The surface that the binder covers is a stretch of strands and neighbouring loops, where acidic and basic side chains lie among exposed hydrophobic ones. It belongs to the intein N-terminal splicing region from Flavobacterium, and the binder is a nanobody of 118 residues.

Target sequence: MKTKITFLLLMIVSVTLYSFKQQTSPVLTLTNIKTNKSIKVCEKYNPDKIEALLGKAITLDKEILEKGEAPVFTFNYDGLVMEMQNDQMKLLTITNKKWKLNKFTIGVNVEDIAAVHEKHDAKFVRDRRFKVKNSKAVIFAQTDSEQKVTKLGVVF

Starting binder: QVQLQESGGGLVQAGGSLRLSCAASAAIFRRFGMGWYRQAPGKERAAAAAANIDGSTFAADSVKGRFTISRDNAKNTVYLQMNSLKPEDTAVYYCAAIRPGSDVPDYWGQGTQVTVSS

This is the structural model for those sequences.
């Protein structure tokens, strides 16, 4: 009786901890609309895995900015640039409709982003900025005069 | 080791001018926006001006029209031209490197003192 109850309690605790992790993790998904390949940009990745997950980049550059720091990897795609350091995304920028961030892409009304993301106030910017729940990541969007998104990105 | 090297600070009379310089490595200068922050005695460090890689610039309202930021890509150097200086401009001025899209600098210089006497 005690042994079965103890195993059940351990299983319940394990499921609860797993569910808590999954529910609190930030989910910001970059998708190639044509191929349906995607990555969760707030997660850590070995840079070697990005092209297997997202497709071959046009160019991939590697550079050490400061002595003793990990290299910066820059993945250049048609309409997407991503920078990584220390196995983490640092910046990504979308400039065409081949890519979406969650459900948002170039040409959407920026108010569609504002409907699901809280505003993030920032100094010295001319774009619209939005918080990402449970993350330090910030979504930024440049718009035309009709409030349609012309550049969409994330700074981490 | 500091990768951003400020110079050009000093003592100047009110109404005068001063030009600050900040040299960066080619790697930083190519990838980052460059900015100037300042910290007055007893105050928090605040952004004064920034120059993005795309050539766009920003200035705080308190210095707009008096301070001009510019980049010299051949020398990997950013300048802050400070005109019509006021005693309120007295501060330590810090060069900063800012990842495009970010509003928090990744790299800082050691700072250079600017003192404006009345």
């Amino acid at each position: 009786m005690k042994t079965k109850i103890t195993f059940l309690l351990l299983m319940i605790v394990s499921v609860t901890l797993y569910s808590f992790k999954q529910q609190t993790s930030p989910v910001l998904t970059l998708t190639n609309i044509k191929t349906n390949k995607s990555i969760k940009v707030c997660e850590k990745y070995n840079p070697d895995k990005i092209e297997a997950l997202l497709g071959k980049a046009i160019t991939l550059d590697k550079e050490i900015l400061e002595k003793g720091e990990a290299p910066v990897f820059t993945f250049n795609y048609d309409g997407l640039v991503m920078e990584m350091q220390n196995d983490q995304m640092k910046l990504l920028t979308i400039t065409n409709k081949k890519w979406k961030l969650n459900k948002f892409t170039i040409g959407v009304n920026v108010e569609d982003i504002a409907a699901v993301h809280e505003k993030h106030d920032a100094k010295f910017v001319r774009d619209r900025r939005f918080k990402v729940k449970n993350s330090k990541a910030v979504i930024f969007a440049q718009t035309d005069s009709e409030q349609k998104v012309t550049k969409l990105g994330v700074v981490f | 080791q500091v990768q951003l090297q400020e110079s050009g600070g000093g003592l100047v009379q009110a109404g005068g001018s001063l030009r600050l310089s900040c040299a960066a490595s080619a790697a930083i200068f190519r990838r980052f926006g460059m900015g100037w922050y300042r910290q007055a005695p007893g105050k928090e460090r605040a952004a004064a001006a920034a120059a993005n890689i795309d050539g766009s610039t920003f200035a705080a309202d308190s210095v707009k029209g008096r301070f001009t930021i510019s980049r010299d890509n051949a020398k990997n150097t950013v300048y802050l031209q400070m005109n019509s200086l006021k005693p309120e401009d007295t501060a330590v001025y810090y060069c900063a490197a800012i990842r495009p899209g970010s509003d928090v600098p990744d790299y800082w210089g050691q700072g250079t003192q600017v003192t404006v006497s009345s």

All structures and binding effects here are computed, and none is measured. Residues are numbered sequentially along each chain, without an antibody numbering scheme. Each mutant is made from the incumbent, the best design so far, and is compared with it.

## Tyrosine at 101

If the G101->Y mutant were built, would it beat the starting design at binding the target? Most likely yes, by a large predicted margin.

In the binder's CDR3, glycine offers only a backbone hydrogen bond to target R129. Tyrosine keeps that bond, lies against target L91, T93, F140 and K151, and hydrogen bonds to K151. The ring probably covers surface that glycine leaves bare. This mutant becomes the incumbent.

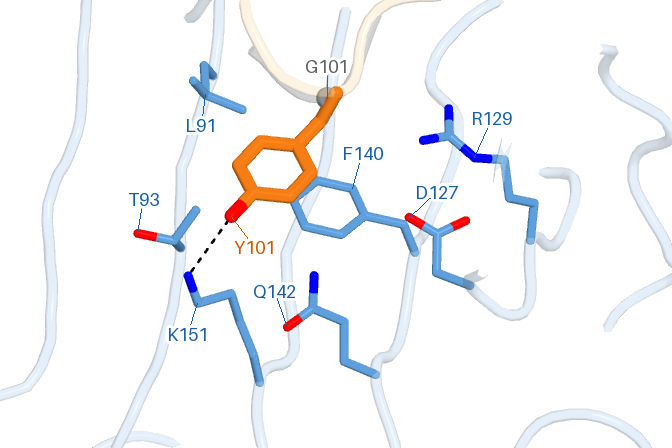
G101->Y, with the old residue in gray, the new one in orange, and target residues including L91, T93, F140 and K151 in blue. These views use one predicted model apiece and draw its polar contacts as dashes; some don't hold up in repeat predictions, and the text doesn't count them.

## Tyrosine at 58

With F58->Y, is binding tightened or loosened? Seemingly neither, going by the prediction.

The CDR2 phenylalanine rests against target F124 and R126, whereas tyrosine meets only F124. The added hydroxyl finds no hydrogen bond on the target, and the R126 contact appears to matter little. F58 stays.

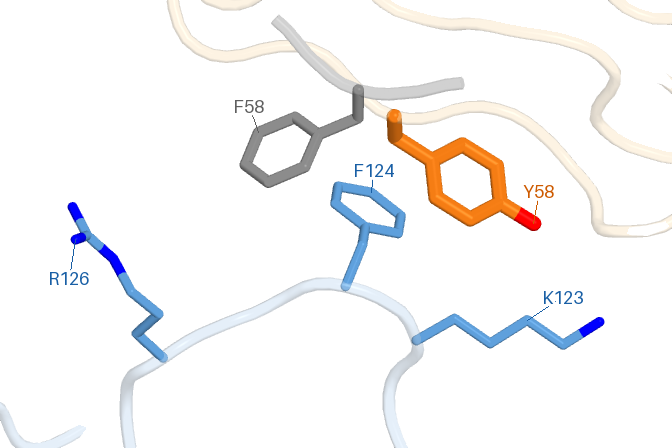
F58->Y beside target K123, F124 and R126.

## Aspartate at 52

After N52->D, does the binder attach better than before? No, it is expected to attach about as well.

Neither residue at this CDR2 position keeps a stable contact with the target, so the new negative charge presumably has little to act on. The incumbent stands.

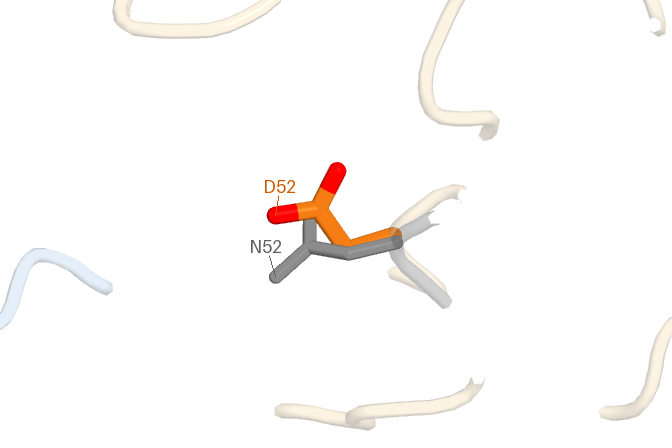
N52->D, with no target residue near enough to draw.

## Methionine at 102

Does the binder bind better with S102->M? No, it is predicted to bind worse.

The CDR3 serine only grazes target V155, while methionine presses on V138 and V155. Several contacts shift elsewhere: binder I98 and D103 reach target F124 as binder A47 leaves it, and binder R99 loses its salt bridge to target E83. Fitting the longer side chain may cost more than its packing returns. S102 is kept.

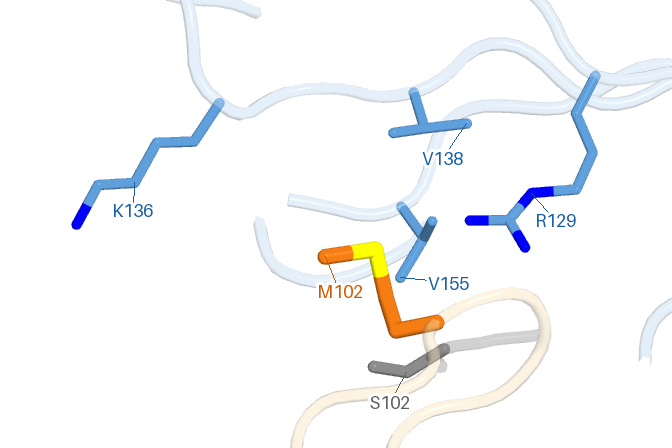
S102->M near target R129, K136, V138 and V155.

## Valine at 28

Assuming the I28->V mutant were made, would it outdo the incumbent? Most likely yes, as its modelled binding is better.

The CDR1 isoleucine leans on target L65, which valine scarcely reaches. Meanwhile the binder's N-terminus settles onto the target: Q1 and Q3 form backbone hydrogen bonds to target E69 and E66 respectively, and V2 lies against E69. Binder R31 gives up target L65, and binder Y107 gives up target E69. The smaller side chain may allow a better seating overall. The new incumbent carries V28 and Y101.

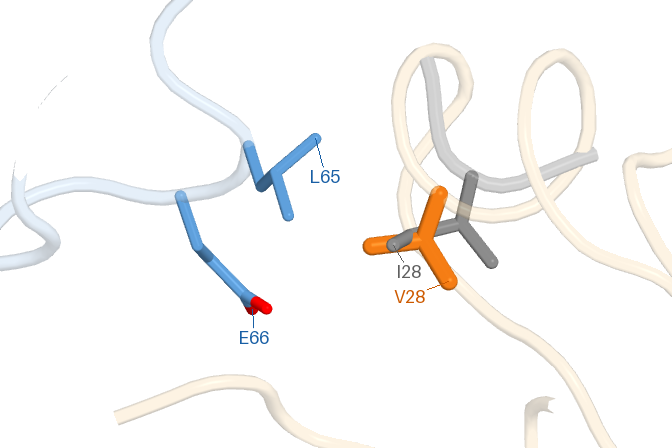
I28->V beside target L65 and E66.

## Glutamate at 101

Does Y101->E tighten binding or loosen it? It loosens it, by the look of the model.

Glutamate retains the contacts with target L91 and F140 and the backbone bond to R129, and it forms salt bridges with R129 and K151. However, it loses the packing against target T93 and K151 and sits near the like charge of D127. The salt bridges apparently cannot make up for the ring, so Y101 stays.

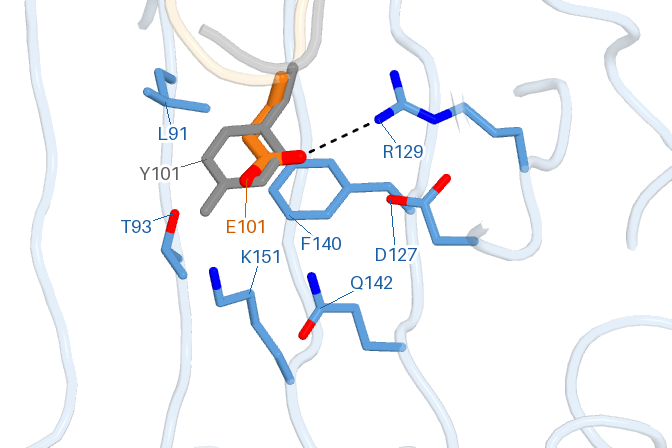
Y101->E among target L91, D127, R129, F140 and K151.

## Glutamine at 101

Can you say whether the binder attaches better after Y101->Q? It is predicted to attach less well.

Glutamine keeps target L91, F140 and the backbone bond to R129, but lacks tyrosine's contacts with T93 and K151. Since this neutral side chain also falls short, charge repulsion is unlikely to be the whole explanation for glutamate. The incumbent is unchanged.

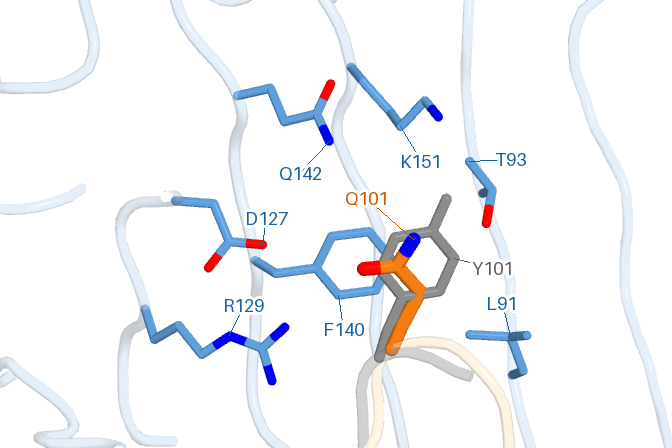
Y101->Q among target L91, T93, R129, F140 and K151.

## Phenylalanine at 31

Is the target bound better with R31->F? No, the computed binding is far worse.

This CDR1 arginine forms salt bridges with target E63 and E83, hydrogen bonds to T74 and rests on V72. Phenylalanine merely lies against target E63 and L65. An uncharged ring cannot pair with the acidic side chains, which probably explains the large loss. R31 is retained.

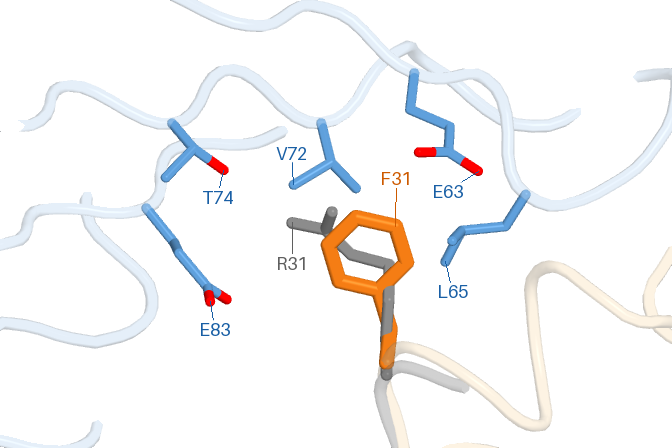
R31->F with target E63, L65, V72, T74 and E83.

## Histidine at 58

Would the F58->H mutant, once built, beat the incumbent? Probably not; they are predicted to be even.

Histidine sits against target F124 just as phenylalanine does, so a smaller, more polar ring seems to serve equally well. Binder S25 also picks up target E66, with no evident benefit. The change is not carried forward.

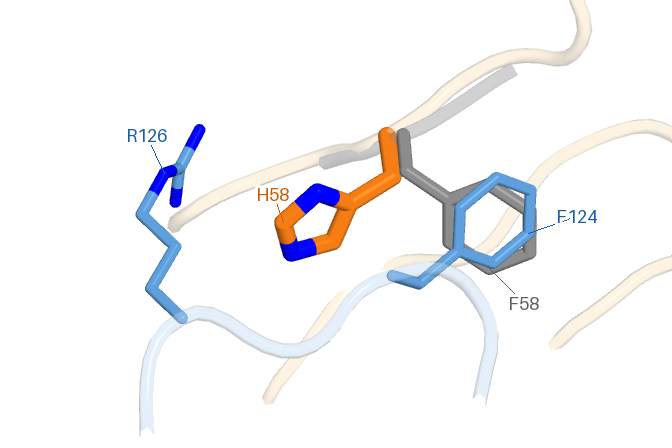
F58->H beside target F124 and R126.

## Leucine at 59

With A59->L, is the hold on the target tighter or looser? Neither, as far as the model shows.

The CDR2 alanine just brushes target F124, and leucine has no lasting contact at all. Added hydrophobic bulk is unlikely to help unless it meets the target. A59 stays.

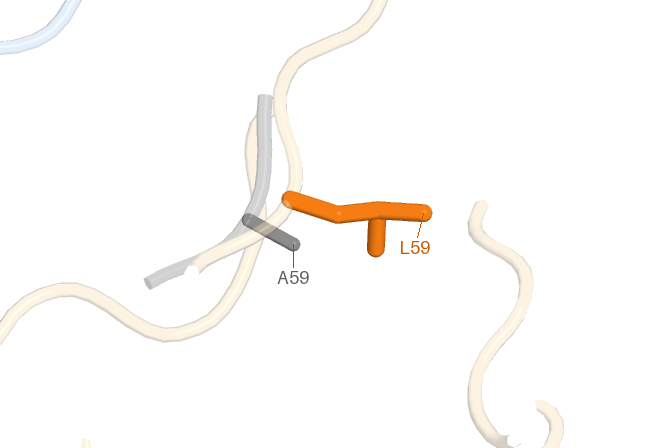
A59->L, with no target residue close enough to be shown.

## Methionine at 107

Following Y107->M, does the binder attach more firmly? No, it is expected to attach less well.

In the incumbent, this CDR3 tyrosine rests on target L65, whereas methionine meets E66. The binder's N-terminus also loses the Q1 and Q3 backbone bonds to target E69 and E66, along with V2's packing against E69. The ring may help hold that arrangement together. Y107 is kept.

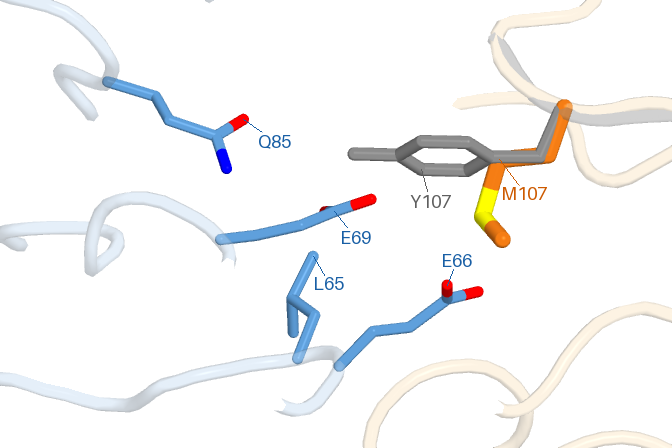
Y107->M near target L65, E66, E69 and Q85.

## Methionine at 101

Does Y101->M make the binder bind better? No, modelled binding is worse.

Methionine suits the hydrophobic L91 and F140 of the target and preserves the backbone bond to R129, but the T93 and K151 contacts disappear. A new hydrogen bond from binder R99 to target Q85 does not rescue it. Hydrophobic character alone seems insufficient here, and the incumbent stands.

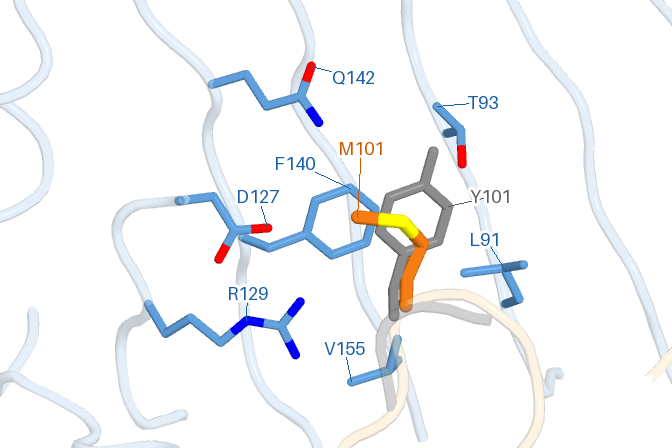
Y101->M among target L91, T93, R129 and F140.

## Valine at 101

Supposing the Y101->V mutant were built, would it surpass the incumbent? Probably not; it is predicted to fall far short.

Valine also keeps target L91, F140 and the backbone bond to R129 while losing T93 and K151. These contacts do not explain why the loss is larger than with methionine, though a short, branched side chain may fill the space less well. Y101 stays.

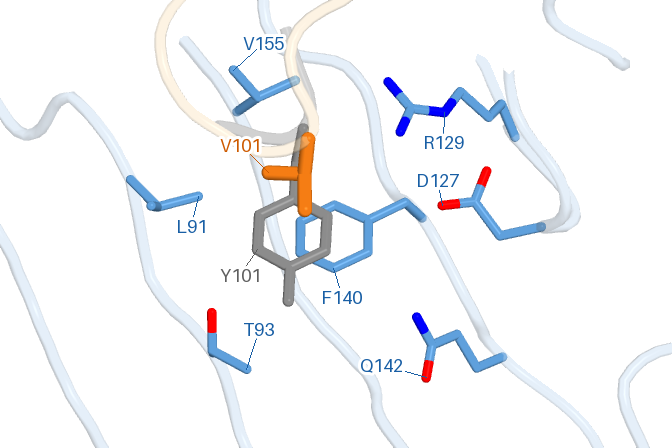
Y101->V among target L91, T93, R129 and F140.

## Tryptophan at 58

Is binding tightened or loosened by F58->W? Seemingly neither, with computed binding about level.

The larger ring keeps target F124 and extends to K123. Binder A50 and I98 also reach target F124, but binder R31 loses its hydrogen bond to target T74, and binder Q3 its packing against target E66. The gains and losses may cancel. F58 remains.

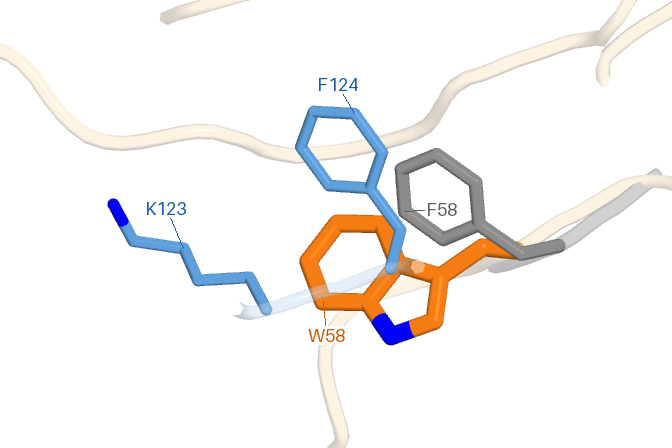
F58->W beside target K123 and F124.

## Arginine at 101

Would you say the binder attaches better after Y101->R? No, the prediction is that it attaches less well.

Arginine holds on to target L91, F140 and the backbone bond to R129, and adds a salt bridge with D127. But it loses target T93 and places a positive charge near K151, tyrosine's hydrogen bond partner. With both charges present on this patch, a charged side chain of either sign probably meets some repulsion. The change is dropped.

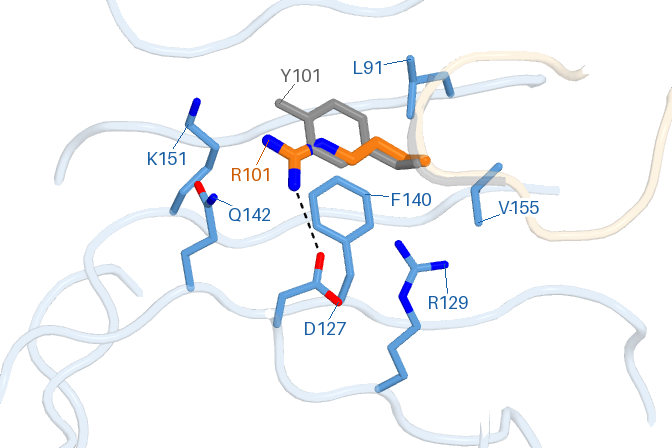
Y101->R among target L91, D127, R129, F140 and K151.

## Tyrosine at 30

Does the binder do better with R30->Y? No, it is predicted to bind far worse.

The CDR1 arginine forms a salt bridge with target E63, whereas tyrosine finds no stable partner. The backbone bonds from binder Q1 and Q3 to target E69 and E66 go too. New contacts with target L65 and E66 do not compensate, suggesting that the salt bridge helps anchor this side of the binder. R30 is kept.

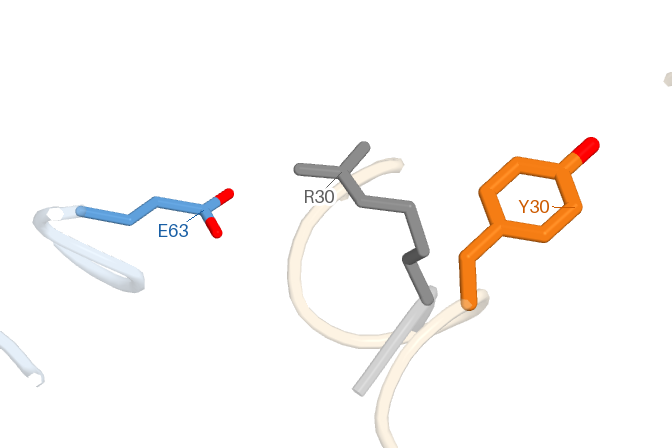
R30->Y beside target E63.

## Phenylalanine at 28

If the V28->F mutant were made, would it beat the incumbent? Probably not; its predicted binding falls short.

Where valine only skims target L65, phenylalanine lies against L65 and E66. Yet binder A27 loses target E63, and binder Y107 loses target L65. As valine also outdoes isoleucine, extra bulk here seems to hinder the fit of other residues. V28 stays.

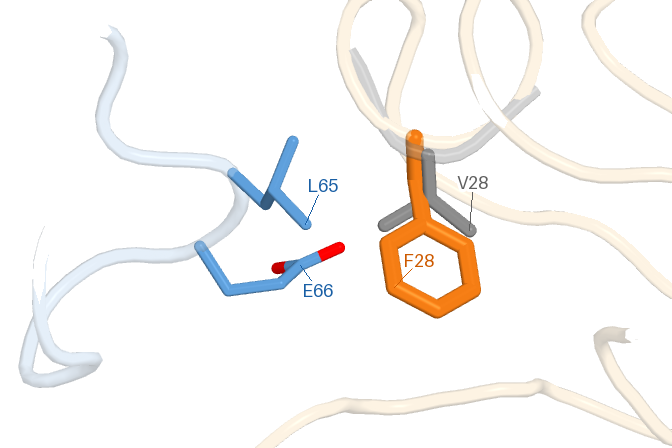
V28->F beside target L65 and E66.

## What the target wants

The best design overall carries G101->Y and I28->V. It is predicted to bind far better than the starting design, though confidence in its modelled interface is only moderate.

Final binder: QVQLQESGGGLVQAGGSLRLSCAASAAVFRRFGMGWYRQAPGKERAAAAAANIDGSTFAADSVKGRFTISRDNAKNTVYLQMNSLKPEDTAVYYCAAIRPYSDVPDYWGQGTQVTVSS

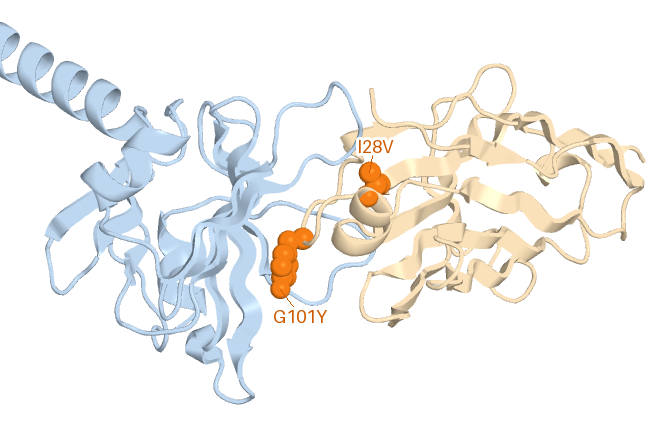
The whole final complex, with the target pale blue, the binder pale orange, and the changed side chains V28 and Y101 as orange spheres.

The predictions favor tyrosine at binder position 101, where it spans target L91, T93 and F140 and hydrogen bonds to K151. They favor arginines at binder positions 30 and 31 against the target's acidic patch, with both reaching E63 and R31 also reaching E83. Near the target's loop from L65 to E69, they prefer a binder with a small valine at 28 and tyrosine at 107, a combination that accompanies backbone bonds from its N-terminus.

Binder position 58 tolerates each ring tried, and the changes at 52 and 59 make little predicted difference. The predictions argue against replacing either CDR1 arginine with an aromatic residue, trading Y101 for a charged or other non-aromatic side chain, putting methionine at 107, or adding bulk at 28 or 102.